# Side-chain replacements in a minibinder for a Rhodococcus DUF664 protein

The target was a DUF664 domain-containing protein from Rhodococcus.

Target sequence: MMVGSFDVGLADERTQLDAFVEEYRSDLEVVLDGLTEEQACRRLVPSATTLLGLVKHVTWMQRVWFEECIGGTSRLELGLVQSPEESFRLDAADTVSTVMESYRVACESARTLVN

Starting binder sequence: SRYISSEELIRRYAESMGRPYEEVKADAREALEYFKRYAAKKLSLREFLESALEDIEKGRISIHVIDNLPFFILYLQ

Structure prediction before any mutation:
Amino acid sequence: MMVGSFDVGLADERTQLDAFVEEYRSDLEVVLDGLTEEQACRRLVPSATTLLGLVKHVTWMQRVWFEECIGGTSRLELGLVQSPEESFRLDAADTVSTVMESYRVACESARTLVN
Amino acid sequence: SRYISSEELIRRYAESMGRPYEEVKADAREALEYFKRYAAKKLSLREFLESALEDIEKGRISIHVIDNLPFFILYLQ
Repeated sequence: MMVGSFDVGLADERTQLDAFVEEYRSDLEVVLDGLTEEQACRRLVPSATTLLGLVKHVTWMQRVWFEECIGGTSRLELGLVQSPEESFRLDAADTVSTVMESYRVACESARTLVN
Repeated sequence: SRYISSEELIRRYAESMGRPYEEVKADAREALEYFKRYAAKKLSLREFLESALEDIEKGRISIHVIDNLPFFILYLQ
């Protein structure tokens, strides 16, 4: 998080919310910076959840909220797993690079859908 | 339309996830309140996510707080 959110003075509530979402997106874009693959896959808690898996999950959630709920394309049509639990699972193709790229693509898709 | 109403967005998400509208709305409010407390602590996003996952694992907050944290802000305000 940047030095706290200072969007309190924005002209209207929608503008404030948009700015906040972009701040969160920017913070998440760099959340894996400086981590090796081993560090990104390290368990954050005893339940085996990893930071890499969490970024993968947030990517999935962004696509559901924006591409499905706003854009009208179903998760099946998008080729997305159906449940939030499945969206955390890492497979052999998931690296810091591939997961962060998918995240960036999802962010850009979301921006396009609301603009 | 470039935007949809917050109520309509919640309704679509609730339908998509097979959950009651009021339950999704309540989760969004819980997520907003959780995020506000996190912001006051001045933690990095990495530290925040680690803390949130621990709270979920110990039953202190619902997993749905994480599901909705950045995006429920869109329509509760």

All structures here, and all verdicts on whether binding rose, fell or held, were computed rather than measured.

Design 1. The parent, meaning the best design so far, was initially the starting binder. We changed its Glu57 to Arg, Tyr75 to Ile and Leu76 to Gly. Glu57, in helix 3, lay against target Val45 and Pro46; the helix 4 pair made little contact. Predicted engagement was reduced, so the parent stayed. Arg57 kept the same neighbours and Ile75 reached target Leu17, but binder Pro70 and Phe71 lost packing. Glycine may have loosened helix 4, though no replacement was isolated.

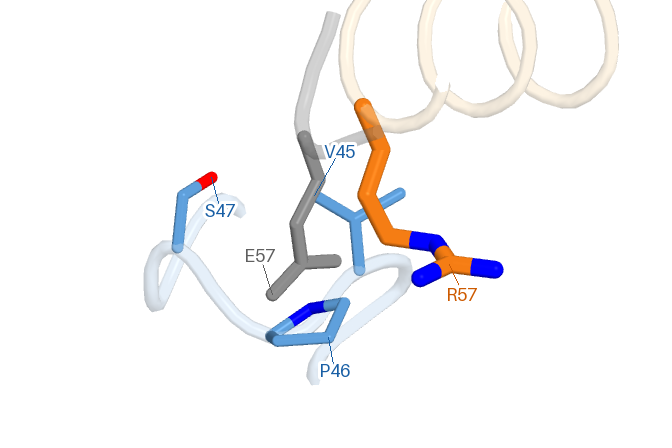
Glu57 to Arg beside target Val45, Pro46 and Ser47, with the old side chain gray, the new one orange and target residues blue. The close-ups each come from a single predicted structure, whose polar contacts are dashed; the text goes by what most predictions agree on, which may be fewer bonds.

Design 2. Next came Leu49 to Val, Leu74 to Glu and Gln77 to Tyr. Leu49, in helix 3, touched target Leu54; Leu74 rested on target Val21 and Phe66; terminal Gln77 grazed target Glu13. The computed call was that binding went down, and we kept the parent. Val49 still reached Leu54, but neither Glu74 nor Tyr77 held a contact. A carboxylate probably suited the greasy patch at Phe66 poorly.

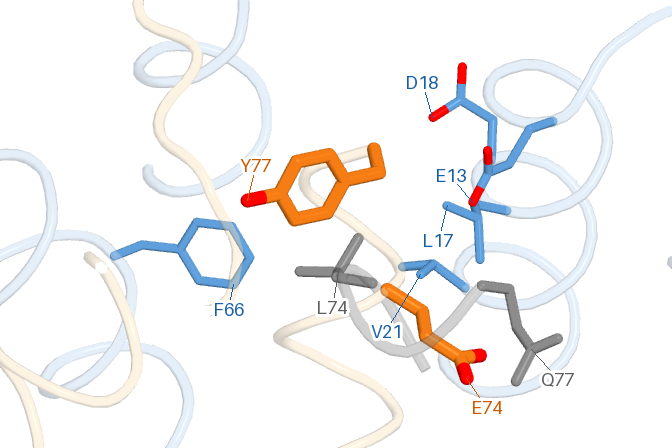
Leu74 to Glu and Gln77 to Tyr, with target Glu13, Val21 and Phe66.

Design 3. We then changed only Leu49 to Ile, at the contact with target Leu54. The predicted effect was neutral, and leucine stayed. Isoleucine, similarly sized and hydrophobic, preserved that packing. Binder Arg46 lost its hydrogen bonds to the target backbone, at no evident net cost.

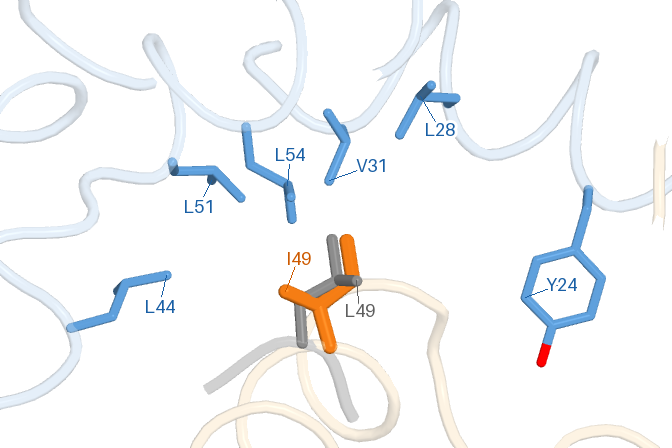
Leu49 to Ile among target Val31, Leu51 and Leu54.

Design 4. This combined Ser16 to Gly, Ser44 to Ala and Glu57 to Pro. Ser16, in helix 1, hydrogen-bonded to target Glu68 and Arg75, loop residue Ser44 had no steady partner, and Glu57 touched target Val45 and Pro46. The variant was predicted to associate far less readily and was dropped. Gly16 kept only a backbone bond to Arg75, Ala44 remained free, and Pro57 just brushed Val45. Glycine and proline also tend to destabilize helices, so either could have contributed.

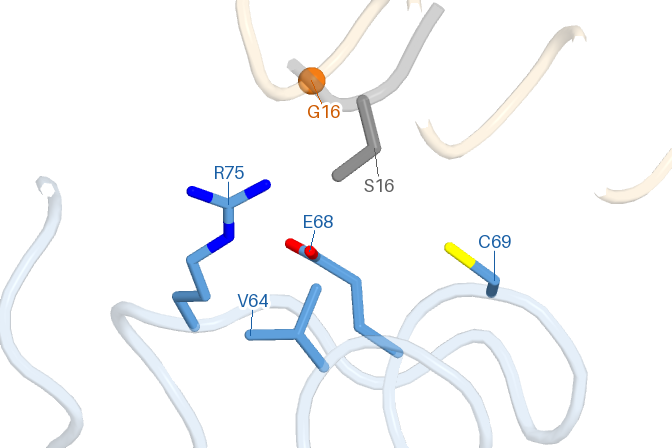
Ser16 to Gly near target Glu68 and Arg75.

Design 5. We changed Met17 to Trp, Asp67 to Met and Ile73 to Trp. Met17, in helix 1, lay on target Trp60 and Pro84. In helix 4, Asp67 hydrogen-bonded to target His57 and touched Met61, while Ile73 met target Leu17 and Phe20. The set greatly weakened predicted binding and was discarded. Trp17 added target Val64, Met67 packed without the hydrogen bond, and Trp73 shifted to target Val21. Binder Tyr13 lost target Val64 and Cys69, suggesting that added bulk displaced useful packing.

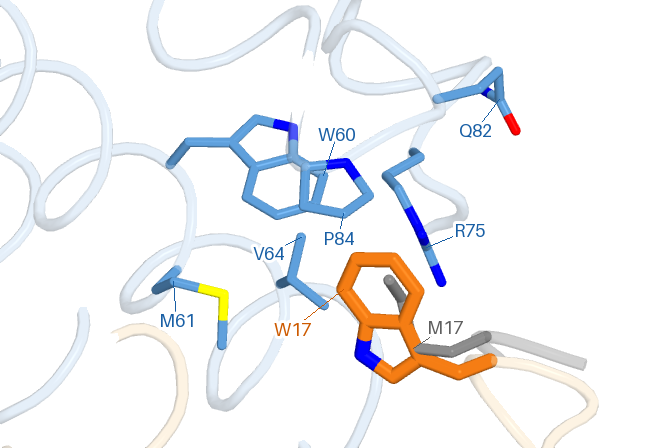
Met17 to Trp beside target Trp60, Val64 and Pro84.

Design 6. Here we tried Ala39 to Lys, Leu53 to Ala and Phe71 to Met. Ala39, in helix 2, had no steady partner. Leu53 touched target Leu44 and Thr49, and Phe71 covered target Met61, Gln62, Trp65 and Phe66. Modelled engagement improved, and this became the parent. Lys39 lay on target Phe20 and formed a salt bridge with Glu23. Ala53 retained Leu44, Met71 retained Trp65, and binder Glu57 gained a hydrogen bond to target Ser47. The new polar contacts may have outweighed lost packing, but the credit belonged to the set.

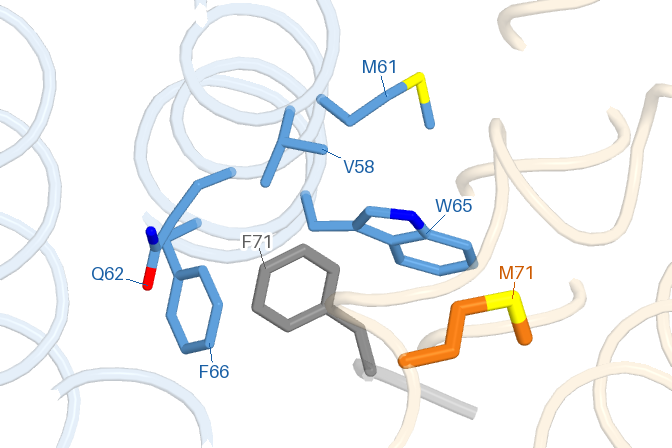
Phe71 to Met among target Met61, Gln62, Trp65 and Phe66.

Design 7. We changed Arg2 to Asn in the binder's opening loop, where arginine had no steady target contact. Computed binding was flat, and arginine remained. Asparagine found no partner either, so the exchange probably disturbed little.

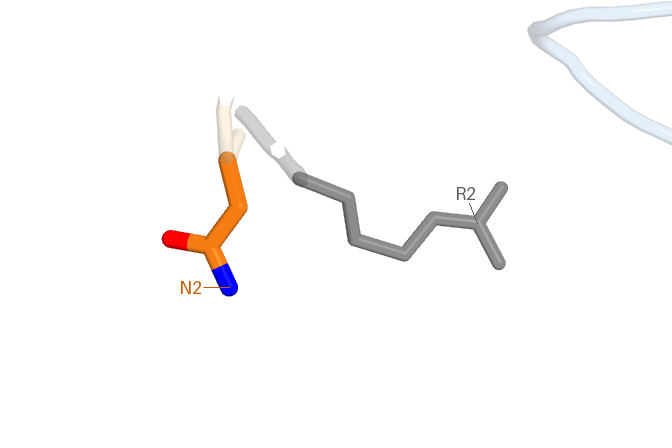
Arg2 to Asn, with the old binder laid onto the new pose and no target residue close enough to draw.

Design 8. The replacement was Leu45 to Ile, in helix 3, where leucine sat against target Tyr24, Asp27, Leu28 and Val31. The effect on predicted binding was neutral, so we kept leucine. Isoleucine touched the same residues, suggesting that this largely hydrophobic surface accepted either branching pattern.

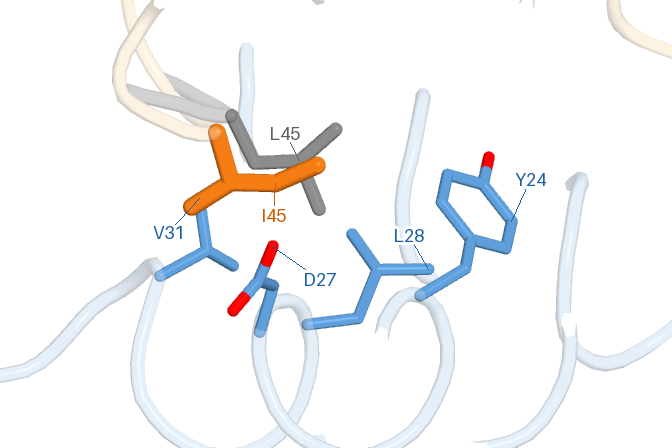
Leu45 to Ile against target Tyr24, Asp27, Leu28 and Val31.

Design 9. We changed Ile63 to Lys in the loop before helix 4, where isoleucine had no lasting contact. This variant was predicted to associate more readily and became the parent. Lys63 formed a salt bridge with target Glu85. Its long, positively charged side chain apparently added an attraction without sacrificing any packing.

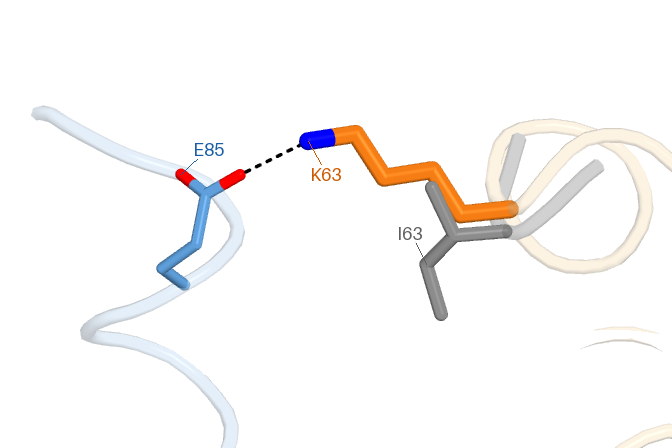
Ile63 to Lys beside target Glu85.

Design 10. We tried Leu49 to Tyr. In this parent, leucine only grazed target Val31, Leu51 and Leu54. Tyrosine weakened modelled binding and was not kept. It hydrogen-bonded to target Tyr24 and packed against Leu54, but binder Arg46 lost its packing on target Val31, and binder Glu57 its packing on target Ser47. The ring may have been too large to fit without shifting helix 3.

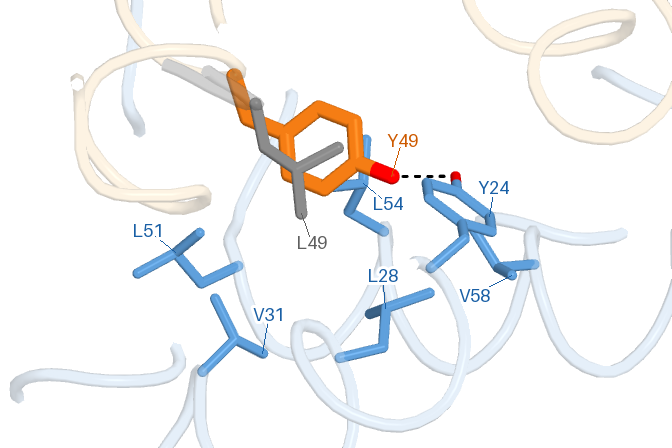
Leu49 to Tyr among target Tyr24, Val31, Leu51 and Leu54.

Design 11. This combined Arg2 to Asn, Asp67 to Trp and Ile73 to Tyr. Arg2 now touched target Ile70 and hydrogen-bonded to its backbone. Asp67 bonded to target His57 and Trp65 and touched Met61, and Ile73 rested on target Val21. Predicted engagement fell, leaving the parent in place. Trp67 spread over target His57, Pro84, Glu85 and Phe88, while Asn2 and Tyr73 had no steady contacts. The broader packing apparently could not repay the lost hydrogen bonds and Val21 contact.

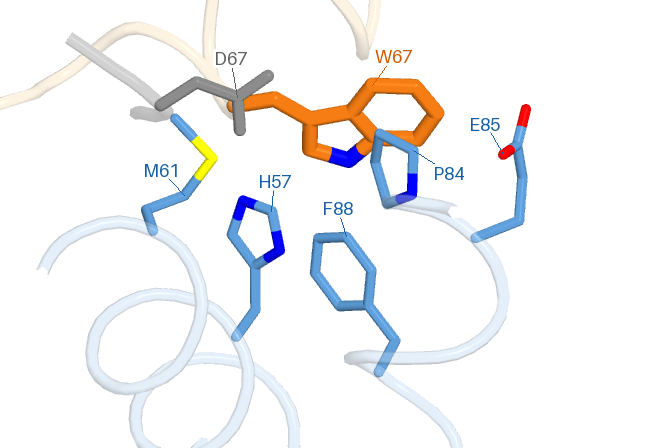
Asp67 to Trp with target His57, Met61, Pro84, Glu85 and Phe88.

Design 12. We changed Ile4 to Val, Leu9 to Met and Arg46 to Lys. Loop residue Ile4 touched target Ile70, and Leu9, in helix 1, touched target Trp65, Cys69 and Ile70. Arg46 hydrogen-bonded to the backbone of target Val31 and Asp33 and lay against Val31, Leu35 and Leu51. Computed binding went down, and the set was dropped. Val4 kept its contact, Met9 lost Cys69, and Lys46 retained only Leu35 and Leu51. Lysine preserved the charge but lacked arginine's forked hydrogen-bonding group, one plausible cause.

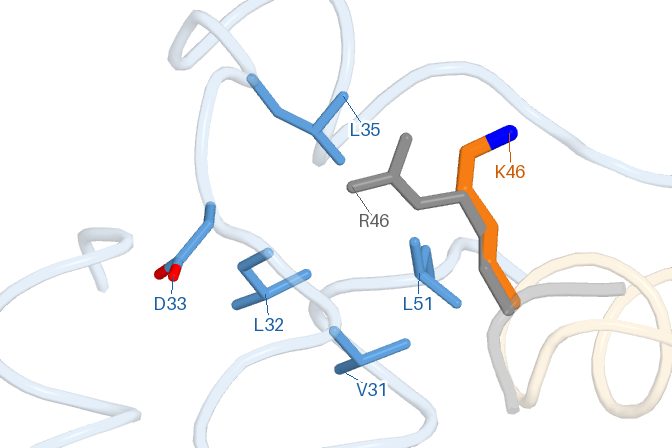
Arg46 to Lys near target Val31, Asp33, Leu35 and Leu51.

Design 13. Next were Arg12 to Gln, Lys36 to Pro and Lys39 to Arg. Arg12, in helix 1, lay against target Cys69 and hydrogen-bonded to its backbone. Lys36 had no steady partner, and Lys39 paired with target Glu23. The predicted effect was strongly negative, so the parent stood. No reliable bound arrangement emerged, leaving no contacts to interpret. Proline within helix 2 and the loss of Arg12 were both suspects.

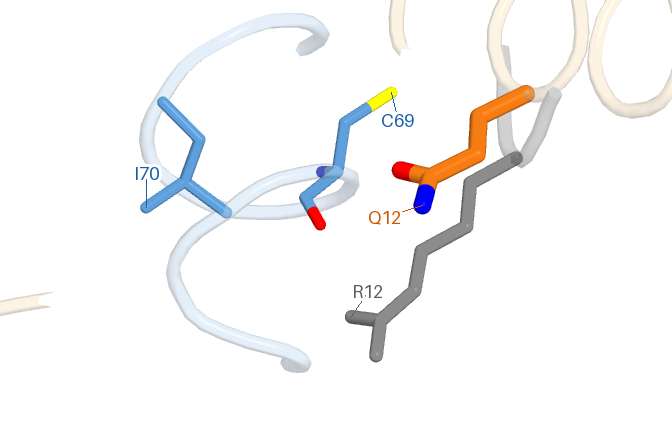
Arg12 to Gln, with target Cys69 and Ile70.

Design 14. We changed Arg12 to Met alone, at that same contact with target Cys69. The variant was predicted to associate far less readily and was discarded. Methionine still touched Cys69 but could not donate the hydrogen bond, and binder Leu9 lost Cys69 as well. Arginine's polar tip therefore seemed important, perhaps for holding helix 1 in position.

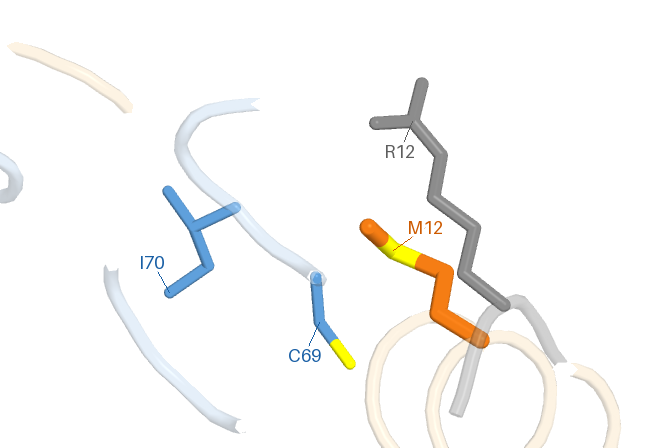
Arg12 to Met beside target Cys69 and Ile70.

Design 15. We made Ile4 to Val by itself, where isoleucine touched target Ile70. This had essentially no effect on predicted binding, and isoleucine stayed. The smaller valine still reached Ile70, which suggested that the loss in design 12 came from position 9, position 46 or both.

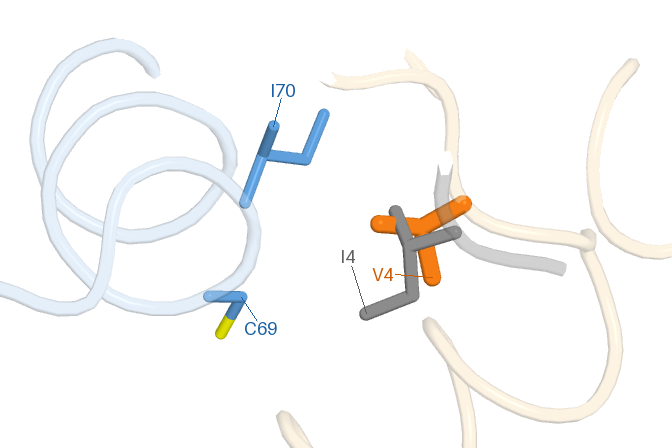
Ile4 to Val near target Cys69 and Ile70.

Design 16. This combined Phe35 to Leu, Ala53 to Ser and Leu74 to Trp. Phe35, in helix 2, skimmed target Tyr24, Ala53 touched target Leu44, and Leu74 touched target Phe66. Modelled engagement was reduced, and we kept the parent. Leu35 reached target Phe20, and Trp74 added target Val21 and Val114, while Ser53 made only glancing contacts. Its hydroxyl may have suited the nonpolar surroundings poorly, but the contacts did not settle the cause.

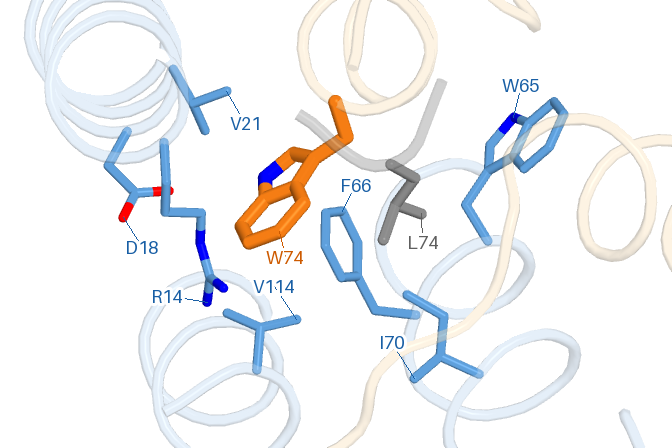
Leu74 to Trp with target Val21, Phe66 and Val114.

Design 17. We changed only Leu49 to Val, where leucine lightly touched target Val31, Leu51 and Leu54. Predicted binding was down, so leucine remained. Valine packed against Leu51 and Leu54, but binder Glu50 and Ala53 lost target Leu44, and binder Glu57 lost its bond to the target Ser47 backbone. Taken with isoleucine and tyrosine, this suggested that a leucine-sized residue best seated helix 3.

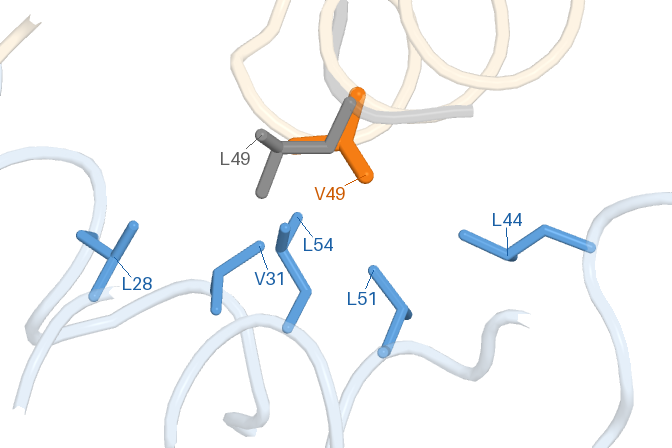
Leu49 to Val among target Leu44, Leu51 and Leu54.

Design 18. We changed Arg46 to Ile, Glu54 to Asp and Leu76 to Arg. Arg46 held the backbone of target Val31 and Asp33 and touched Leu35 and Leu51; Glu54 grazed target Val45, and Leu76 target Phe6. The computed effect was strongly negative, and the set was dropped. Ile46 only brushed Val31, Asp54 still grazed Val45, and Arg76 engaged target Arg14, Leu17 and Asp18. The binder shifted, with its Glu57 leaving target Val45 and Pro46, plausibly because Arg46 no longer anchored helix 3.

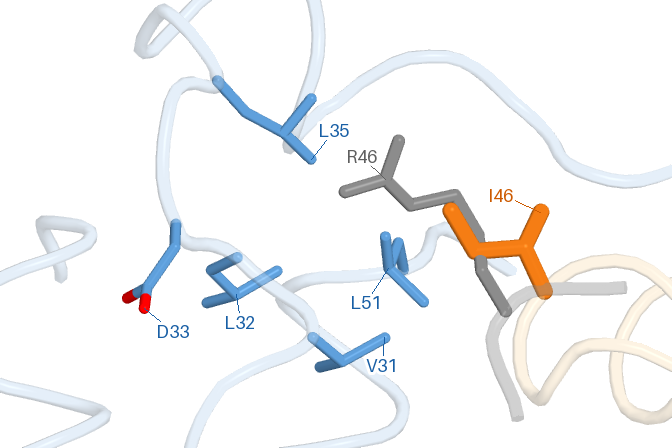
Arg46 to Ile near target Val31, Asp33, Leu35 and Leu51.

The best design overall was design 9, which had a confidently modelled interface and better predicted binding than the start. It carried Ala39 to Lys, Leu53 to Ala, Ile63 to Lys and Phe71 to Met.

Final binder sequence: SRYISSEELIRRYAESMGRPYEEVKADAREALEYFKRYKAKKLSLREFLESAAEDIEKGRISKHVIDNLPMFILYLQ

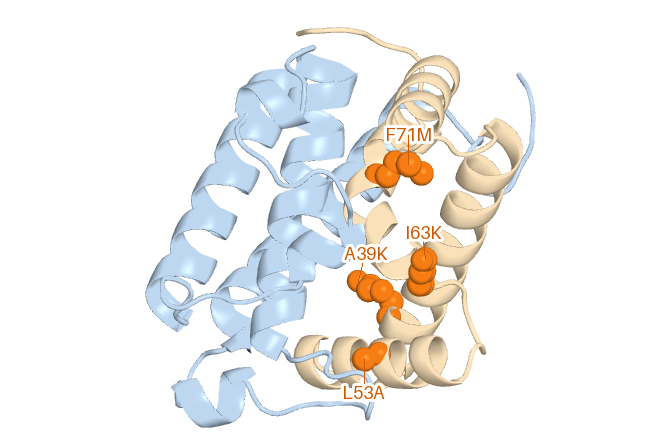
The whole final complex, with the target pale blue, the binder pale orange and side chains differing from the start as orange spheres.

For this target, the predictions favored hydrophobic packing held in place by specific polar contacts. Binder Leu9, Tyr13 and Met71 covered target Trp65 and its neighbours, and Leu74 met target Phe66. Binder positions 4 and 45 tolerated similar aliphatic residues, while position 49 preferred leucine's size.

Among polar residues, the clearest evidence supported binder Arg12 against the target Cys69 backbone and Lys63 opposite target Glu85. Combined replacements, less conclusively, favored Lys39 opposite target Glu23, Arg46 at the target Val31 and Asp33 backbone, Ser16 at target Glu68 and Arg75, Glu57 at target Ser47, and Asp67 at target His57.

The predictions argued against trading those hydrogen bonds for hydrophobic bulk and, more tentatively, against large aromatics at binder positions 67, 73 and 74, an acid at 74, and glycine or proline within the helices.